The chemical problem at this site on a bacterial type II toxin-antitoxin system RelE/ParE family toxin was one of mixed character. Loops rich in charged and polar groups lay beside strands bearing aromatic and aliphatic side chains, so an antibody Fv had to cover nonpolar surface without leaving buried polar groups unpaired. All structures and outcomes here were computed, with no measured affinities to support them.

Target sequence: MHELIFTPQADADLREIENNPSQRNILKAVRKCLGLLETNLRHPSLETHEFRSLKGLNGEKVYEAYVQQKTPGAYRVFWYYGPERGMITIVAITPHP

Starting Fv: VH: QVQLQQSGPRLVRPSQTLSLTCAISGDSVSSSSVGWSWIRQSPSRGLEWLGRTFYSGRWYNDYAVSVKSRITVNPDTSRNQFTLQLNSVTPEDTALYYCARDYTYDDIYYFDYWGQGTLVTVSS VL: QSALTQPASVSGSPGQSITISCTGTSSDVGQQLVVSWYQQHPDKAPKVLLYDVSKRPSGVSSRFSGSKSGNTASLTISGLQAEDQADYHCSSLVFPGTWVFGGGTKLTVL

Predicted structure:
């Protein structure tokens, strides 16, 4: 069980998805992914792996988790452990090639 | 072997839309693991990434915060090219504009091929 | 104002080594800088020299090397040659799919 902290970028990303009626299915999948990160960080459907091109504010490793969708899509949730124990910081929620 | 060839007008009046085209040879605009970016350069701001388009099951865009309200980057798969549209330009948008391929290999990003550059002047 | 700070200019003599720094200056780039470096000759497009701090694409001379310490990355050019006279730019991701560039460094070879 982890508390999710959203950066301003991640918060804006989520609002953009919420405010777009054509992205209702993506929004549902994103919320499911966030729920798994909060409650079951090791869930296989997350397909979590390190994203080496970015670090957290204190040098934390950044991970990406897959947003699983019925239709093929590229959305990822980028996150790192911290800033305190039991917390996860969500860095971005965005498509990735 | 990949080459990016730019075209478009070199003079744009204030409040108009700047439009540029980047034609791709040696690769496809819908190719996986790459994105297609516009970057500009001015003496006062140096190099400045503006935005990109890429294909991953569908078309996506990423835009710099500074221009997000005015920019559109679109692919054209039939002509194998991508375009920049920047609305409501001012003289501060005067710059040398480049298109570039942003290459992603194993989550590592850099710009491996660049167009020749197009100097766009915004002036009355 | 760039989130990455580079010296405006550096100079060196043929055969010497020089180092160009690139320092993160805002919370947007964090403490562990992961950069790419580009060389730009006058009237030419930039060309990638290094990525992932220190990796060279095929065809880039081993005279170009990179390192980092904290939020400062460094490009070192050894055995300086006249053809190395150019502008040098660093770049890093701010977020996945978005980039910033340093202000650039003009290298003069005396």
């Amino acid at each position: 069980m982890h508390e999710l902290i959203f950066t301003p970028q991640a918060d804006a990303d989520l609002r953009e998805i919420e405010n777009n009626p054509s992205q209702r299915n993506i929004l549902k999948a994103v919320r499911k992914c966030l729920g798994l990160l909060e409650t079951n960080l090791r869930h296989p459907s997350l397909e979590t792996h390190e994203f080496r091109s970015l670090k957290g504010l204190n040098g934390e490793k950044v991970y990406e988790a897959y947003v699983q969708q019925k239709t093929p899509g590229a959305y990822r949730v980028f996150w790192y452990y911290g800033p305190e124990r039991g917390m996860i910081t969500i860095v971005a929620i965005t498509p990735h090639p | 072997q990949v080459q990016l060839q730019q075209s478009g007008p070199r003079l744009v009046r204030p409040s108009q839309t700047l439009s540029l085209t980047c034609a791709i040879s040696g690769d496809s605009v819908s190719s996986s693991s790459v994105g297609w970016s516009w970057i500009r350069q001015s003496p006062s701001r140096g190099l400045e990434w503006l935005g990109r388009t890429f294909y991953s099951g569908r078309w996506y865009n990423d835009y710099a915060v500074s221009v997000k309200s005015r920019i559109t980057v679109n692919p054209d798969t039939s002509r194998n090219q991508f375009t920049l549209q920047l609305n409501s330009v001012t003289p501060e948008d005067t710059a040398l504009y480049y298109c570039a391929r942003d290459y992603t290999y194993d989550d590592i990003y850099y710009f491996d091929y660049w167009g020749q550059g197009t100097l766009v002047t915004v002036s009355s | 104002q760039s989130a990455l700070t580079q010296p405006a200019s550096v100079s060196g003599s043929p055969g010497q080594s020089i180092t160009i720094s690139c320092t993160g200056t805002s919370s947007d780039v964090g403490q562990q800088l992961v950069v790419s470096w580009y060389q730009q000759h006058p009237d030419k497009a930039p060309k990638v020299l290094l990525y992932d701090v220190s990796k060279r694409p095929s065809g880039v001379s081993s005279r170009f090397s990179g390192s980092k310490s904290g939020n400062t990355a460094s490009l070192t050019i050894s055995g300086l040659q006249a053809e190395d006279q150019a502008d040098y730019h660093c770049s890093s991701l701010v977020f996945p799919g978005t980039w910033v560039f340093g202000g650039g460094t003009k290298l003069t070879v005396l």

Binder residues carry H: or L: for the heavy or light chain, numbered sequentially along each; unprefixed residues belong to the target. Initially, CDR-H2 covered Pro95 to Pro97, CDR-H3 met Phe51 to Ser53, and CDR-L3 reached Leu54, Phe78 and Ala92. Each step was compared with the working design, the best variant up to that point.

The first step changed L:valine 34 to isoleucine in CDR-L1, where the valine rested against Ser53. Predicted affinity decreased sharply, and valine was retained. The variant could not be placed reliably, perhaps because this position had little room for another carbon.

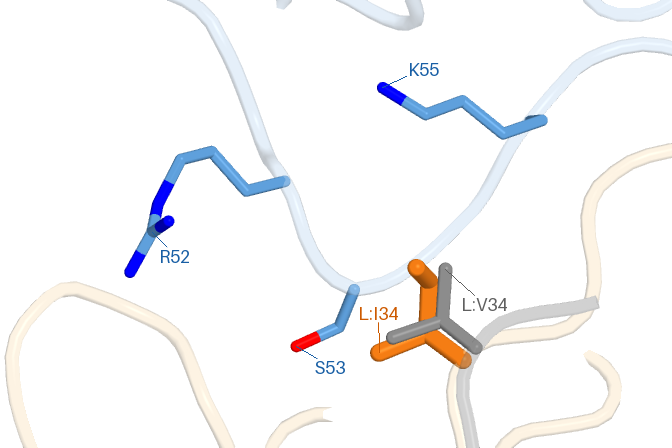
L:valine 34 to isoleucine, with the old side chain gray, the new one orange, and target residues Arg52, Ser53 and Lys55 blue. Dashes in these pictures mark polar contacts in a single prediction; the discussion ignores those that don't recur across predictions.

In CDR-H3, H:tyrosine 109 to threonine replaced a residue that touched Phe51 and His96 and hydrogen-bonded to the latter. The substitution was predicted to improve binding and was kept. Threonine made a backbone hydrogen bond with Ser53 instead, suggesting that a smaller residue let the two loops settle together.

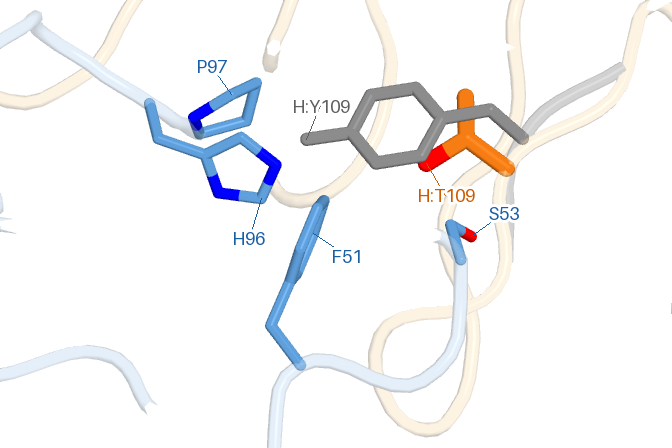
H:tyrosine 109 to threonine, with Phe51, Ser53 and His96.

Next came H:aspartate 107 to glutamate. This CDR-H3 aspartate contacted Phe51, made main-chain hydrogen bonds with Arg52 and Ser53, and lay near the similarly charged Glu64. The change was predicted to be neutral and was not adopted. Glutamate gained a hydrogen bond to His49 but lost that to Arg52, possibly an even trade.

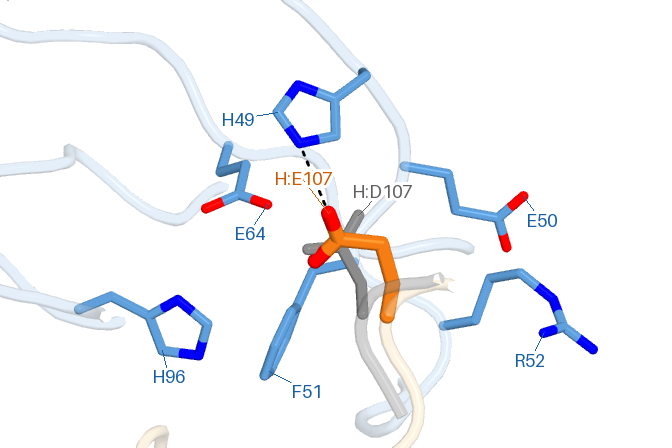
H:aspartate 107 to glutamate, with His49, Arg52 and Glu64.

H:aspartate 107 to valine altered the same contact with Phe51 through Ser53. A large predicted loss followed, and aspartate stayed. No dependable complex emerged; unlike either acidic residue, the nonpolar, β-branched valine may have disrupted the backbone pairing.

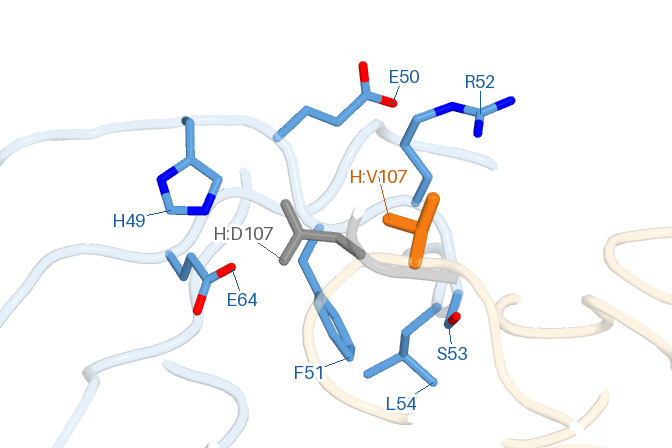
H:aspartate 107 to valine, overlaid on the earlier pose beside Phe51, Arg52 and Ser53.

In CDR-L3, L:phenylalanine 95 to glutamine exchanged a ring lying against the helical Gln9. This variant outperformed the working design in silico and replaced it. Glutamine preserved the contact, although H:Tyr60 lost a hydrogen bond to the Ala74 backbone. An amide plausibly suited its polar neighbour better than a phenyl ring did.

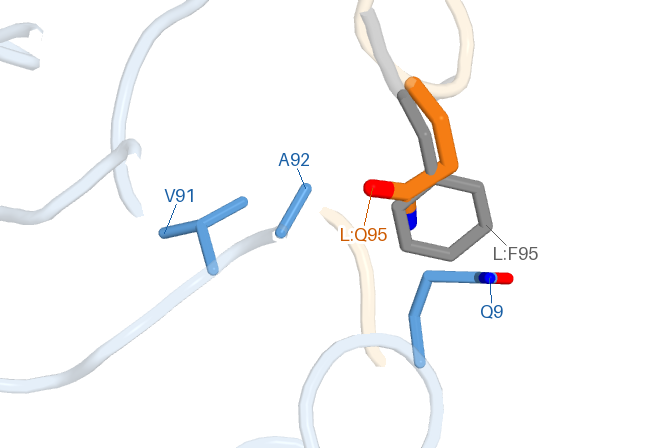
L:phenylalanine 95 to glutamine, with Gln9, Val91 and Ala92.

H:aspartate 106 to leucine concerned a CDR-H3 residue that held Arg52 through a salt bridge and a backbone hydrogen bond. It was predicted to be strongly deleterious and was discarded. The binding geometry became uncertain, probably because leucine offered no counter-charge to the arginine.

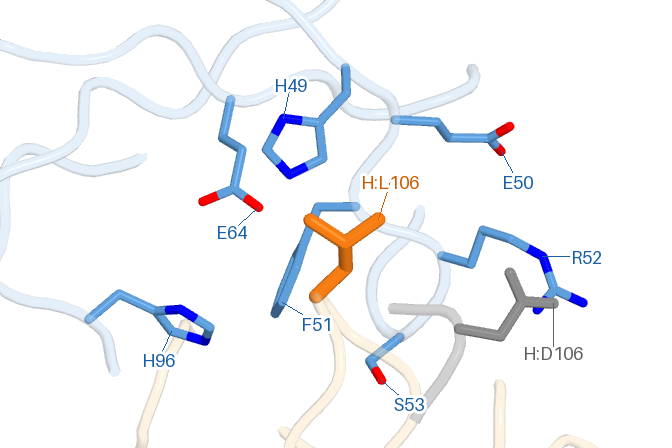
H:aspartate 106 to leucine, overlaid on the earlier pose near Phe51 and Arg52.

A combined step introduced H:arginine 52 to tyrosine, H:serine 56 to threonine and H:aspartate 106 to glycine. The original residues contacted Pro97, Ala74 and Arg52, respectively. Predicted affinity fell steeply, no trustworthy pose was found, and none was kept. Removing the salt bridge again offered an explanation, but the two CDR-H2 substitutions might also have contributed.

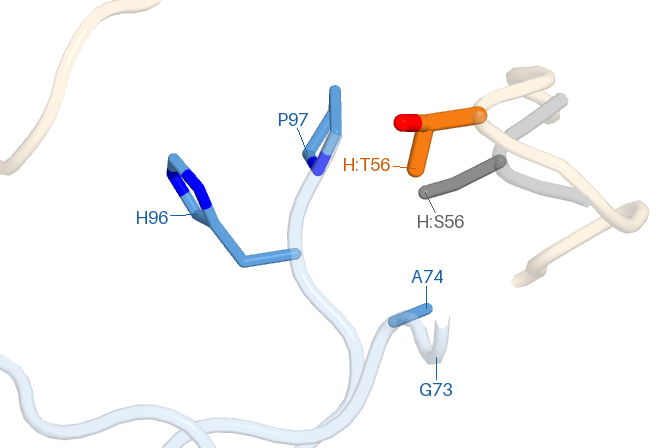
H:serine 56 to threonine, overlaid on the earlier pose near Gly73 and Ala74.

L:valine 29 to methionine involved a CDR-L1 position without persistent target contact. Predicted binding was essentially unchanged, so valine remained. Methionine likewise found no stable partner, which presumably explained the indifference.

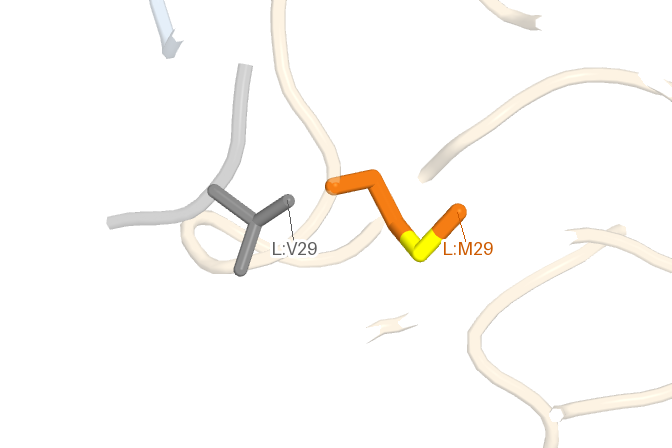
L:valine 29 to methionine, with the old binder overlaid on the new pose and no target residue close enough to draw.

In CDR-H2, H:phenylalanine 54 to isoleucine replaced a ring spanning Pro95, His96 and Pro97. The variant greatly underperformed in silico and was dropped. Its placement was unresolved, but a branched aliphatic group probably could not reproduce the flat face that phenylalanine presented to the proline and histidine rings.

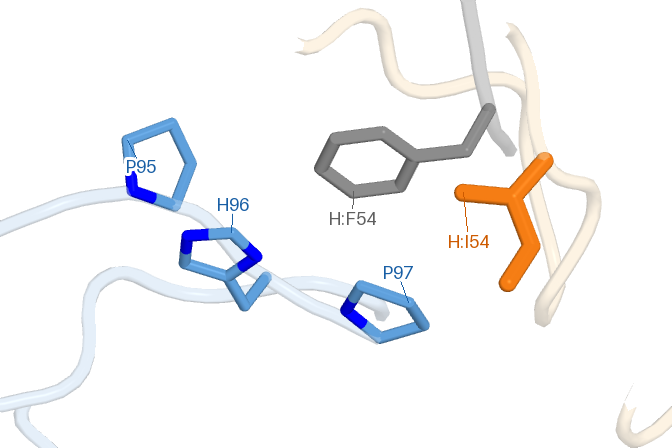
H:phenylalanine 54 to isoleucine, with Pro95, His96 and Pro97.

Another step joined H:glycine 35 to alanine, H:isoleucine 108 to serine and L:valine 29 to glycine. Only the isoleucine had a consistent contact, with Arg52. Together they yielded a predicted gain and were carried forward. The new contacts were faint: H:Ala35 with Pro97, H:Ser108 with Arg52 and Ser53, and L:Gly29 with Leu57. H:Asp107 lost its hydrogen bonds to Ser53 but also its proximity to Glu64. Reduced repulsion may have helped, although no single substitution could be credited.

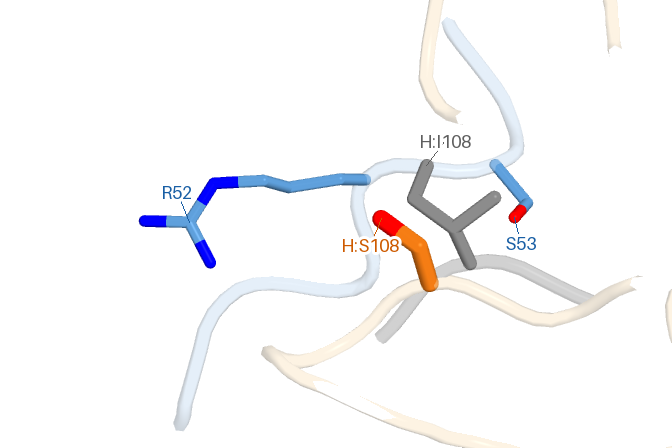
H:isoleucine 108 to serine, with Arg52 and Ser53.

H:threonine 104 to isoleucine changed a CDR-H3 residue with no lasting hold on the target. The variant performed comparably in silico and was set aside. Isoleucine reached Pro97, and L:Val34 gained contact with Leu54, but the added packing apparently contributed little.

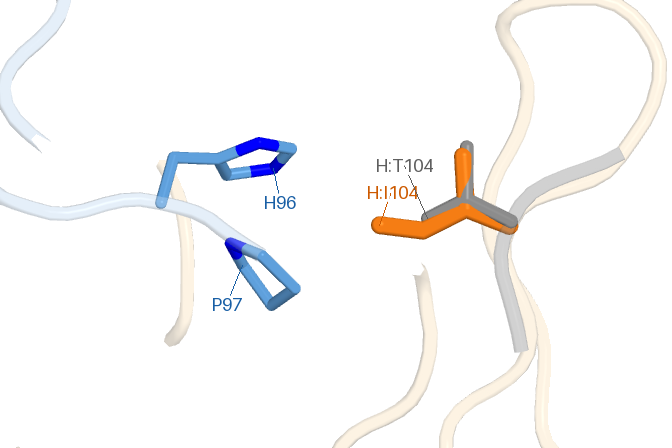
H:threonine 104 to isoleucine, with His96 and Pro97.

H:tyrosine 60 to phenylalanine, L:glutamine 31 to tyrosine and L:proline 96 to threonine were then tested together. H:Tyr60 had rested on Ala74 and Pro95, L:Gln31 had grazed Leu54 through Leu57, and L:Pro96 had nestled against Leu54, Phe78 and Ala92. The set was predicted to impair binding and was rejected. H:Phe60 met Gly73, Tyr75 and Pro95, while L:Tyr31 met Leu54 and Val91. L:Thr96 kept Phe78 and hydrogen-bonded to Thr94 but relinquished Leu54 and Ala92. Poorer filling of that nonpolar patch was one possible cause, inseparable here from the other changes.

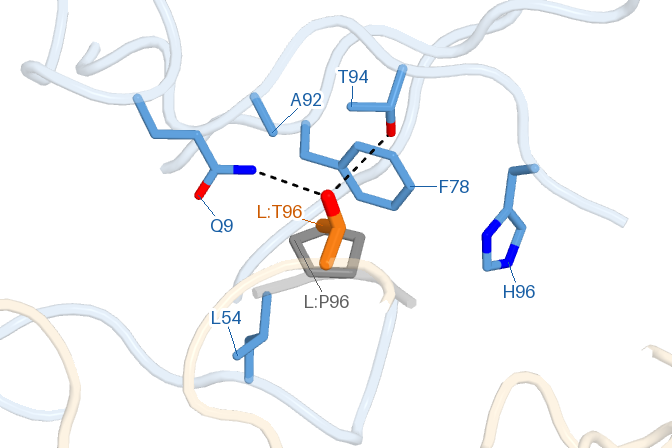
L:proline 96 to threonine, with Leu54, Phe78, Ala92 and Thr94.

In CDR-L2, L:aspartate 52 to leucine replaced a residue that had initially formed a salt bridge with the target's Arg52 but by now only brushed it. Predicted affinity increased, and leucine entered the working design. It lay against Arg52, while H:Asp106 lost its backbone hydrogen bond to that residue but kept the salt bridge. With the charge already paired, nonpolar contact along the arginine may have been worth more than a second carboxylate.

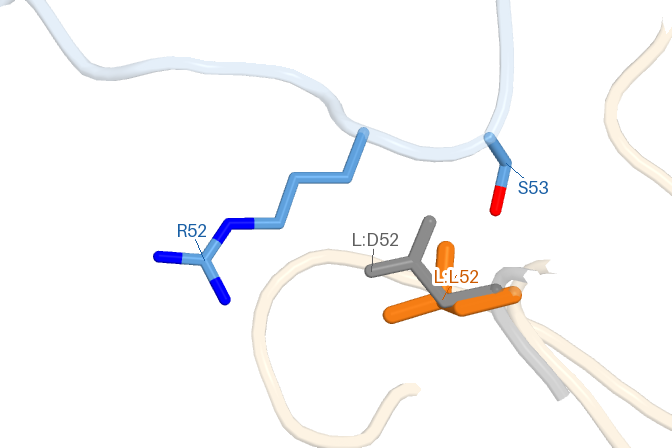
L:aspartate 52 to leucine, with the target's Arg52 and Ser53.

H:glycine 57 to histidine added a side chain at a CDR-H2 position lacking regular target contact. The predicted loss was large, and glycine was retained. Histidine found no steady partner either, but the pose shifted, breaking the contacts of H:Ser56 with Ala74 and L:Gln32 with Lys55, and the backbone bond between H:Asp107 and Arg52. The loop may have required a conformation that glycine adopts more readily.

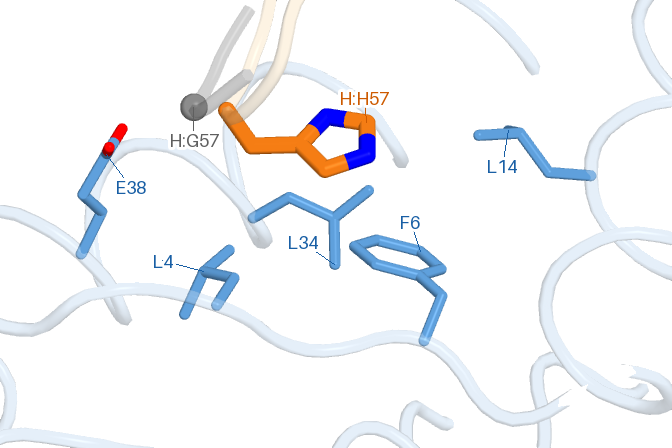
H:glycine 57 to histidine, with the old binder overlaid on the new pose and Leu4, Phe6, Leu14, Leu34 and Glu38 drawn.

L:proline 96 to leucine revisited, on its own, the CDR-L3 contact with Leu54, Phe78 and Ala92. It was predicted to impair binding severely, so proline stayed. Leucine touched Phe51, Phe78 and Thr94, and L:Gln95 lost contact with Gln9. Both replacements at this position had left Leu54 and Ala92, suggesting that proline's compact, rigid ring fitted the patch and shaped the loop.

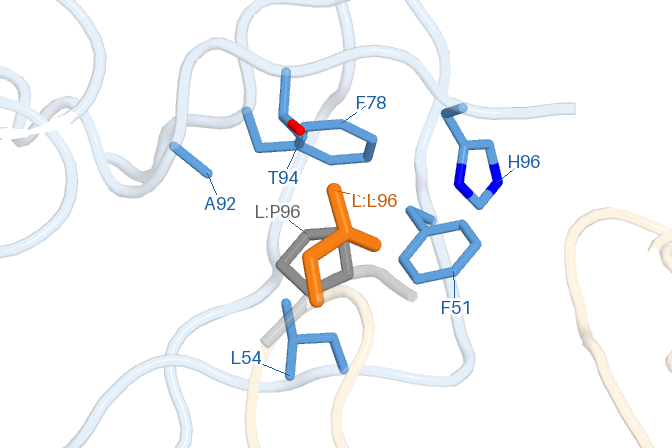
L:proline 96 to leucine, with Phe51, Leu54, Phe78, Ala92 and Thr94.

The best design overall combined H:Ala35, H:Ser108, H:Thr109, L:Gly29, L:Leu52 and L:Gln95. It far outperformed the starting Fv in silico, with a confidently modelled interface.

Final Fv: VH: QVQLQQSGPRLVRPSQTLSLTCAISGDSVSSSSVAWSWIRQSPSRGLEWLGRTFYSGRWYNDYAVSVKSRITVNPDTSRNQFTLQLNSVTPEDTALYYCARDYTYDDSTYFDYWGQGTLVTVSS VL: QSALTQPASVSGSPGQSITISCTGTSSDGGQQLVVSWYQQHPDKAPKVLLYLVSKRPSGVSSRFSGSKSGNTASLTISGLQAEDQADYHCSSLVQPGTWVFGGGTKLTVL

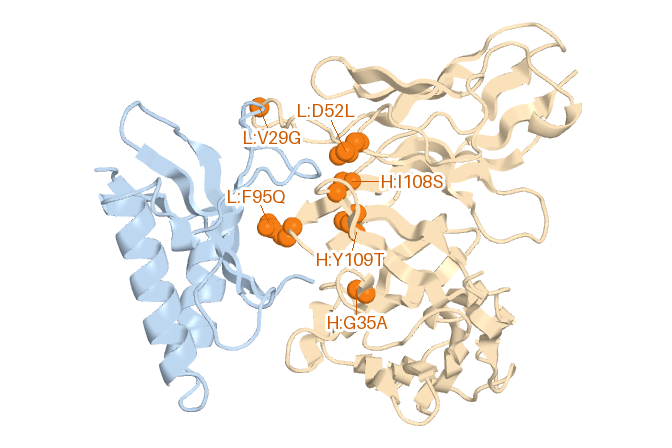
The final complex, with the target pale blue, the binder pale orange, and side chains differing from the start as orange spheres.

Taken together, the predictions favored an aromatic face at H:54 against Pro95 to Pro97, a carboxylate at H:106 paired with Arg52, and proline at L:96 against Leu54, Phe78 and Ala92. Around these anchors, they preferred leucine at L:52 alongside the arginine, glutamine at L:95 beside Gln9, and a CDR-H3 able to make backbone hydrogen bonds, with an acidic residue at H:107 and the small, polar threonine at H:109. Small residues at H:35, H:108 and L:29 were supported only as a group. The predictions argued against extra bulk at L:34 or H:57, and against branched aliphatic replacements for the aromatic ring, the proline or the aspartates at H:106 and H:107.